User: How can a nanobody grip a surface where greasy side chains lie among acidic ones and backbone groups that need hydrogen-bond partners? The target is mycoredoxin from a Chloroflexota bacterium.

Target sequence: MSNGIMMYSTTWCPDCRTAKRVFKEEQIAYTEIDIEKDESARDLVVKLNGGNQVVPTIVFPDGSMLAEPSAAVLKEKIASLR

Starting nanobody: QVQLQESGGGLVQAGGSLRLSCAASGNTAYINFMGWYRQAPGKERELVAGILNGIRLVYADSVKGRFTISRDNAKNTVYLQMNSLKPEDTAVYYCAVLKLPSGDSDEARFYWGQGTQVTVSS

Predicted complex (target, then binder):
């Protein structure tokens, strides 16, 4: 159970849709926060990415992070956590 | 429902040090982020430092090398060691927790302490 996967996203973000598709295909649970609706979460994402608002930003239970991953990279990361 | 208790603020001369602590109590399950934001008068609240998933450290550029965040997982407590303090660090410092959904909540959300004043005199 991957209760600790957090995806920082926006509703208008095409790359976020790719990440959601991969999570659905891999049957992985995740929590999503819309950073347009939560200014503190937005600031966190900006700080995590060196000053840029990068979506999706995905933080995993092992503390690692992926920013705008391709589907292949994301699938590889998910496999490594299984 | 999580309660946050900050301590350690105060008045200090430039170049001095302070150590802030924040203890989380109540329902502390599924804490994704725990750390510190600050707000100076007339400015937006900004992230200072924090710990994601108890592992990944994050710092604002303005405090890197001067502030150190740490955590005691057994006590659900984070500490912010603030060294080489500058007048620009003057602000109310808020402990912040981002919880994932749990039995108490259907959505991820931030919880906040009441804030502790840090004042750095020149």
């Amino acid at each position: 159970m991957s209760n600790g996967i957090m995806m920082y996203s926006t509703t208008w973000c095409p790359d976020c849709r790719t990440a959601k598709r991969v999570f659905k295909e891999e049957q992985i649970a995740y929590t999503e926060i819309d950073i347009e609706k939560d200014e503190s979460a937005r600031d966190l994402v900006v700080k995590l990415n060196g000053g840029n608002q990068v979506v999706p930003t995905i933080v995993f239970p092992d503390g690692s992070m992926l920013a705008e991953p391709s589907a292949a990279v994301l699938k590889e990361k998910i496999a490594s956590l299984r | 429902q999580v309660q946050l208790q900050e301590s350690g603020g105060g008045l200090v001369q430039a170049g001095g040090s302070l150590r802030l602590s924040c203890a989380a109590s109540g329902n502390t399950a599924y804490i994704n982020f725990m750390g510190w934001y600050r707000q100076a008068p007339g400015k937006e609240r900004e992230l200072v430092a924090g710990i994601l998933n108890g592992i990944r450290l994050v710092y604002a550029d303005s405090v890197k090398g001067r502030f150190t965040i740490s955590r005691d997982n057994a006590k659900n407590t984070v500490y912010l060691q603030m060294n080489s303090l500058k007048p620009e660090d003057t602000a109310v410092y808020y402990c912040a927790v981002l919880k994932l959904p749990s039995g108490d909540s259907d959505e991820a959300r931030f919880y906040w302490g009441q804030g502790t004043q840090v004042t750095v005199s020149s």

Model: It has to cover the nonpolar patches while accommodating their polar neighbours. All structures and binding changes here are computed predictions, not measurements. Residues are numbered sequentially along each chain, not by an antibody scheme. Each round mutates the current lead, initially the starting nanobody.

User: What does S102G in CDR3 do?

Model: It is predicted to boost binding, and becomes the current lead. Neither serine nor glycine has a steady target contact, and nanobody N32 loses its contacts with target M6 and Y8. The contacts don't explain the gain, though glycine may let the loop bend more comfortably.

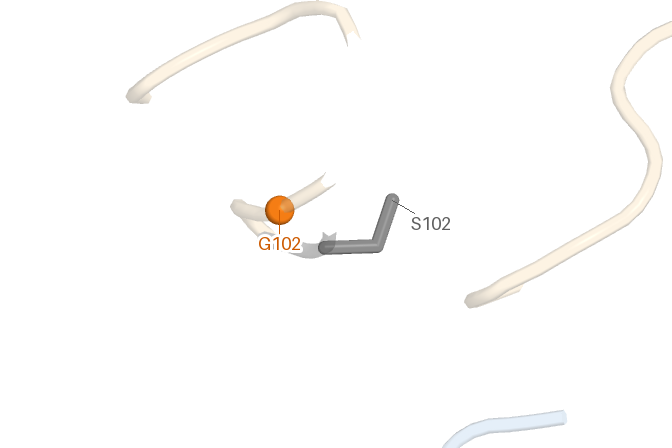
S102G, with the old side chain gray and the new orange; target residues, blue in close-ups, are too distant to appear. In every panel, a dashed line is a polar contact in that particular model; the text follows the consensus of the predictions, so the two can differ.

User: And L100N, in the same loop?

Model: Predicted binding rises sharply, so this mutation stays too. Leucine rests against target M6 and T31, whereas asparagine keeps the T31 contact and adds a hydrogen bond to it. Nanobody P101 leaves T31, but N32 and L98 now cover M6. An amide plausibly suits the polar threonine while neighbours handle the methionine.

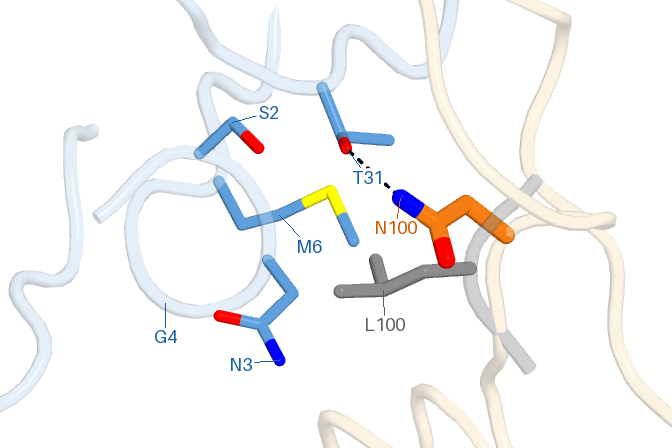
L100N beside target M6 and T31.

User: What about R56G in CDR2?

Model: That is predicted to diminish binding greatly. Arginine hydrogen-bonds to the backbone of target G63 and lies against G63 and M65. Glycine keeps none of this, and nanobody L52 and V58 also lose contacts, suggesting that the long side chain helps seat the loop.

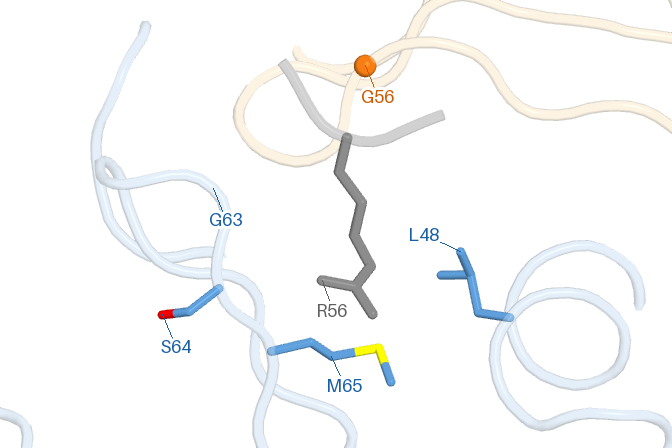
R56G near target G63 and M65.

User: Suppose L52V, R56K and A108G come together?

Model: Predicted binding is about unchanged, and the current lead stays. In CDR2, the shorter valine only grazes target L48 and V59, while lysine trades arginine's contacts for L48. In CDR3, glycine gives up alanine's packing on target M6 and I33 but forms a backbone hydrogen bond with E32. Gains and losses may cancel.

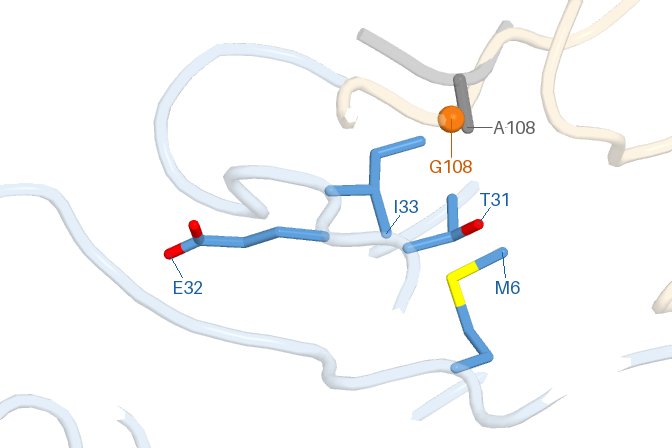
A108G near target M6, E32 and I33.

User: How does Y30H in CDR1 fare?

Model: It makes little predicted difference and is not kept. Neither ring touches the target steadily, which probably explains the tolerance.

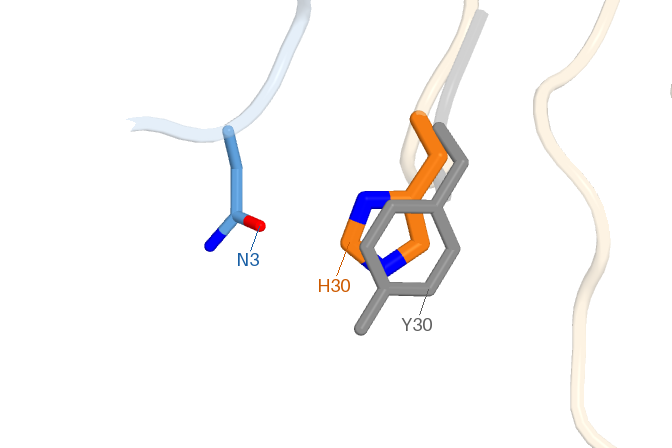
Y30H near target N3.

User: What happens with F110D in CDR3?

Model: Binding is predicted to diminish steeply. Phenylalanine sits against target D38, S40 and A41, where a helix begins. With aspartate, no reliable pose emerges, so its contacts are unknown. Replacing a broad ring with a negative charge near D38 is a likely cause.

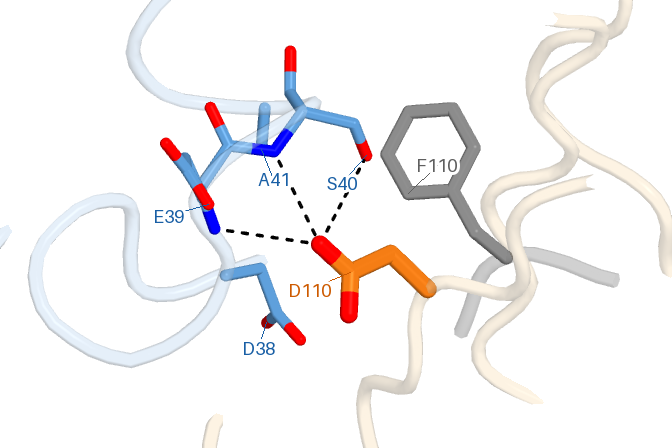
F110D near target D38, S40 and A41.

User: And Y30Q and N32H in CDR1, with R109Y in CDR3?

Model: Together they are predicted to boost binding, giving a new current lead. Asparagine at 32 touches only target M6, while histidine spans G4, M6 and T31. Glutamine at 30 just brushes T31, and position 109 has no steady contact before or after. The histidine's wider coverage is suggestive, but no mutation can be credited alone.

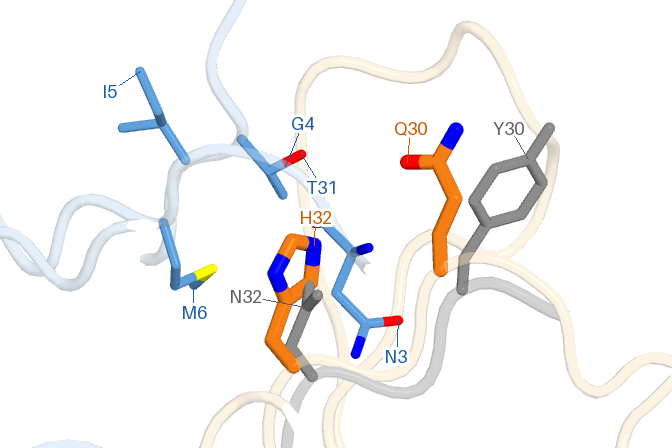
N32H and Y30Q near target G4, M6 and T31.

User: What does F110E do?

Model: A large loss of binding is predicted. Glutamate hydrogen-bonds to target S40, but loses phenylalanine's contact with A41 and brings its charge close to D38. The pose shifts, and framework L47 loses its backbone hydrogen bond to target D43. As with aspartate, an acid seems ill suited to this acidic corner.

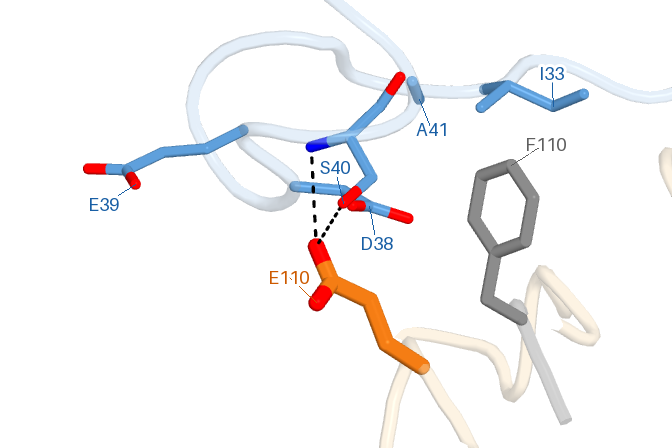
F110E beside target D38, S40 and A41.

User: How about R56L, V58I and L98R?

Model: The combination is predicted to diminish binding greatly. Leucine at 56 loses the hydrogen bond to target G63 and barely reaches the surface. Isoleucine at 58 keeps valine's contacts with target L44, K47 and L48. Arginine at 98 forms a salt bridge with target D38 and touches I33, but abandons M6 and Y8. The salt bridge does not rescue the set, and blame cannot be apportioned.

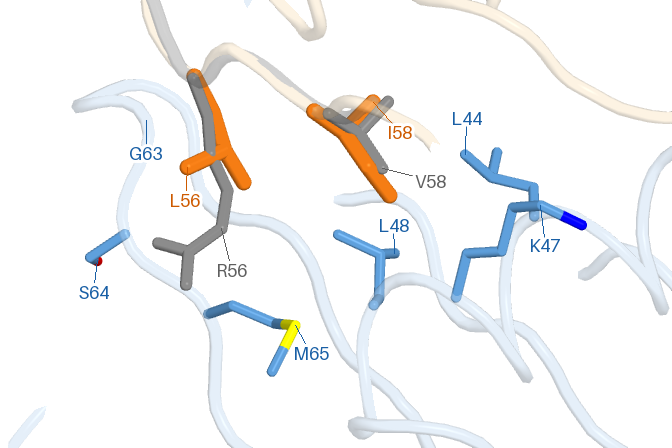
V58I and R56L near target L44, K47, L48 and G63.

User: And R56Y alone?

Model: Predicted binding falls, though less than with glycine. Tyrosine leans on target L48 in place of G63 and M65, losing the hydrogen bond. Lysine makes the same trade in a set with no net cost, so length and positive charge may matter as well as that bond.

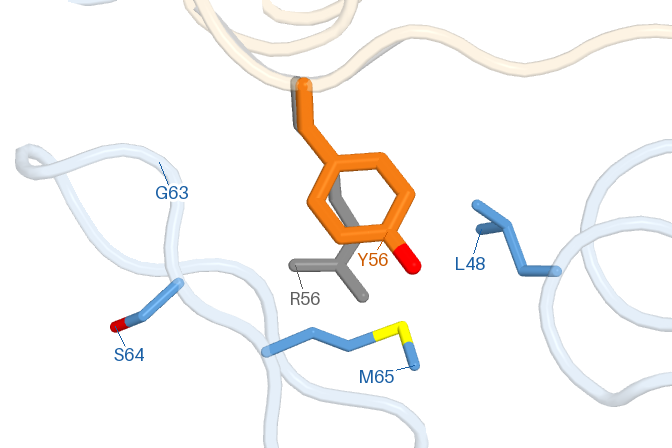
R56Y near target L48, G63 and M65.

User: What comes of L52Y?

Model: It is predicted to diminish binding severely. Leucine nestles against target L48 and V59, while the tyrosine variant has no dependable pose. Since the smaller valine is tolerated in combination, this nonpolar spot may lack room for a ring and hydroxyl.

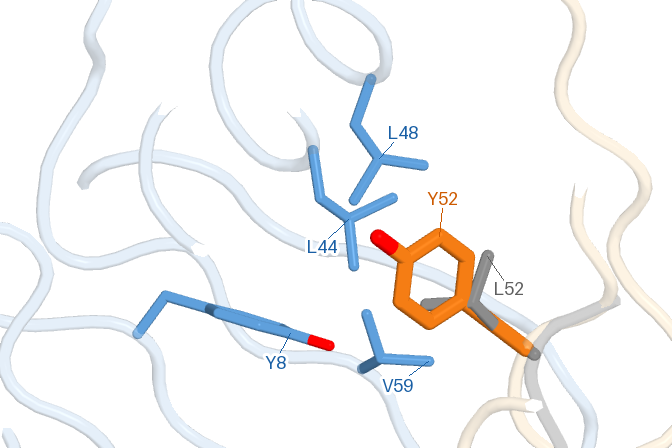
L52Y, overlaid on the earlier pose, near target L48 and V59.

User: What about H32D?

Model: The prediction is much weaker binding. Histidine covers target G4, M6 and T31, but the aspartate variant cannot be placed with confidence. Similarly sized asparagine serves in earlier leads, so the likely trouble is a charge pressed against methionine.

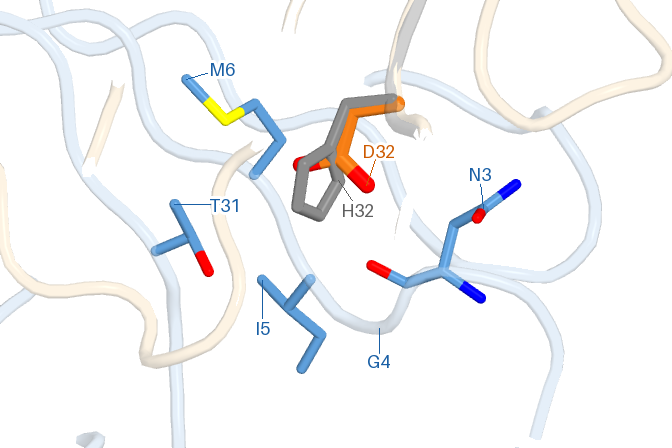
H32D, overlaid on the earlier pose, near target G4, M6 and T31.

User: How does I55R in CDR2 fare?

Model: Binding is predicted to drop sharply. Isoleucine lies against the target's loop at D62 and G63. Arginine might seem a partner for D62, yet it makes no steady contact. The pose shifts and nanobody L52 leaves target V59, suggesting that compact packing matters more here than opposite charge.

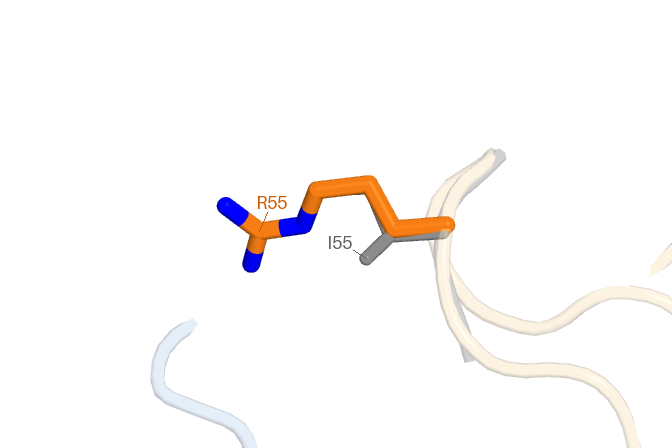
I55R, with the old nanobody overlaid on the new pose and no target residue close enough to draw.

User: And N53W in CDR2, with L98F and E107R in CDR3?

Model: These are predicted to diminish binding substantially. Tryptophan trades asparagine's hydrogen bond to the backbone of target F60 for one to G4, and also touches P61. Phenylalanine adds target I33 to leucine's contacts with M6 and Y8, while position 107 still only skims the surface. Nanobody H32 and N100 lose packing on target T31, so added bulk may displace neighbours, though no single mutation is isolated.

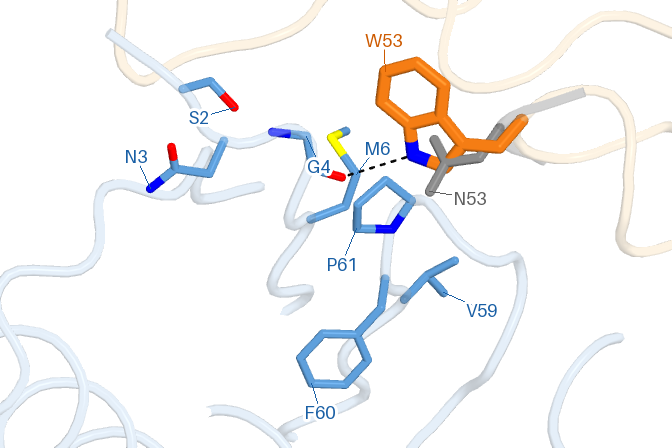
N53W near target G4, F60 and P61.

User: What does I55P do?

Model: Predicted binding suffers heavily. Isoleucine packs against target D62 and G63, while proline yields no trustworthy pose. Its constrained backbone may distort CDR2, costing that packing by a different route from arginine.

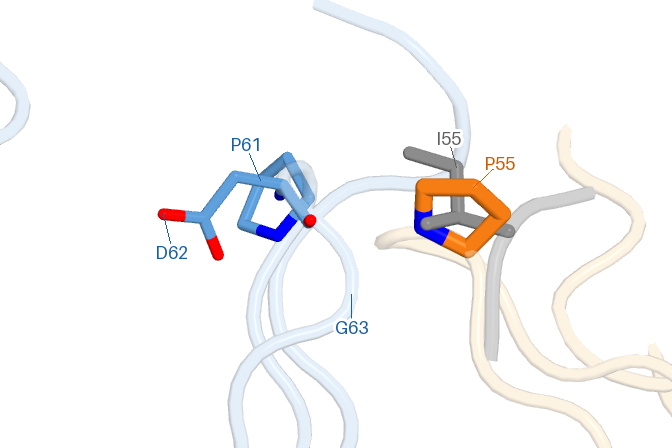
I55P, overlaid on the earlier pose, near target D62 and G63.

User: And S105I in CDR3?

Model: It is predicted to diminish binding greatly. Neither residue touches the target steadily, and the only loss is between nanobody H32 and target G4. The contacts don't account for so large a change.

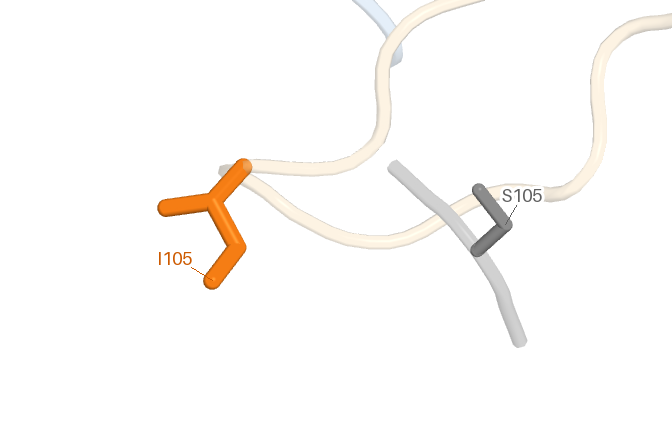
S105I, with the old nanobody overlaid on the new pose and no target residue near enough to show.

User: Which design comes out best?

Model: The one carrying S102G, L100N, Y30Q, N32H and R109Y. It is predicted to bind far better than the start, with a confidently modelled interface.

Final nanobody: QVQLQESGGGLVQAGGSLRLSCAASGNTAQIHFMGWYRQAPGKERELVAGILNGIRLVYADSVKGRFTISRDNAKNTVYLQMNSLKPEDTAVYYCAVLKNPGGDSDEAYFYWGQGTQVTVSS

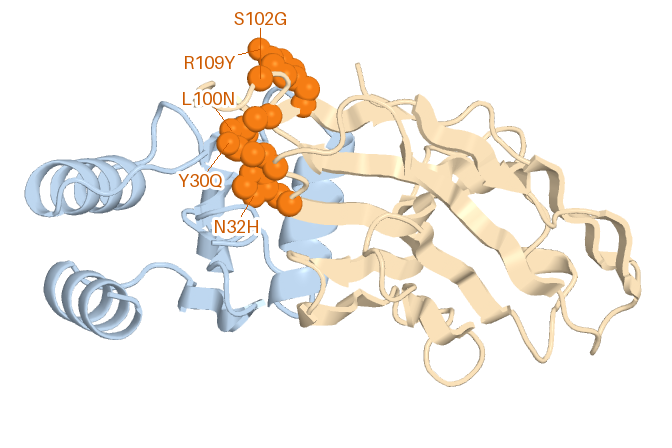
The final complex, with the target pale blue, the nanobody pale orange and the mutated side chains as orange spheres.

User: So what does this target want from a binder?

Model: On the target's strands, the predictions favor uncharged coverage of M6 and Y8, supplied by nanobody H32 and L98, and a hydrogen-bond partner for T31, supplied by N100. The CDR3 backbone also pairs with target E32, and glycine is favored at 102.

Along the target's helix, they favor nanobody F110 against D38, S40 and A41, and moderately sized aliphatic residues at 52 and 58 against L48. Nanobody F33, Y37, L47 and W112 also touch this helix, but are never varied. At the target's F60 to M65 stretch, the favored arrangement has nanobody I55 packing closely while N53 and R56 hydrogen-bond to the backbone.

The predictions argue against acids at nanobody positions 32 and 110, tyrosine at 52, arginine or proline at 55, and glycine or tyrosine at 56. Even loop positions without target contacts need care, as isoleucine at 105 shows.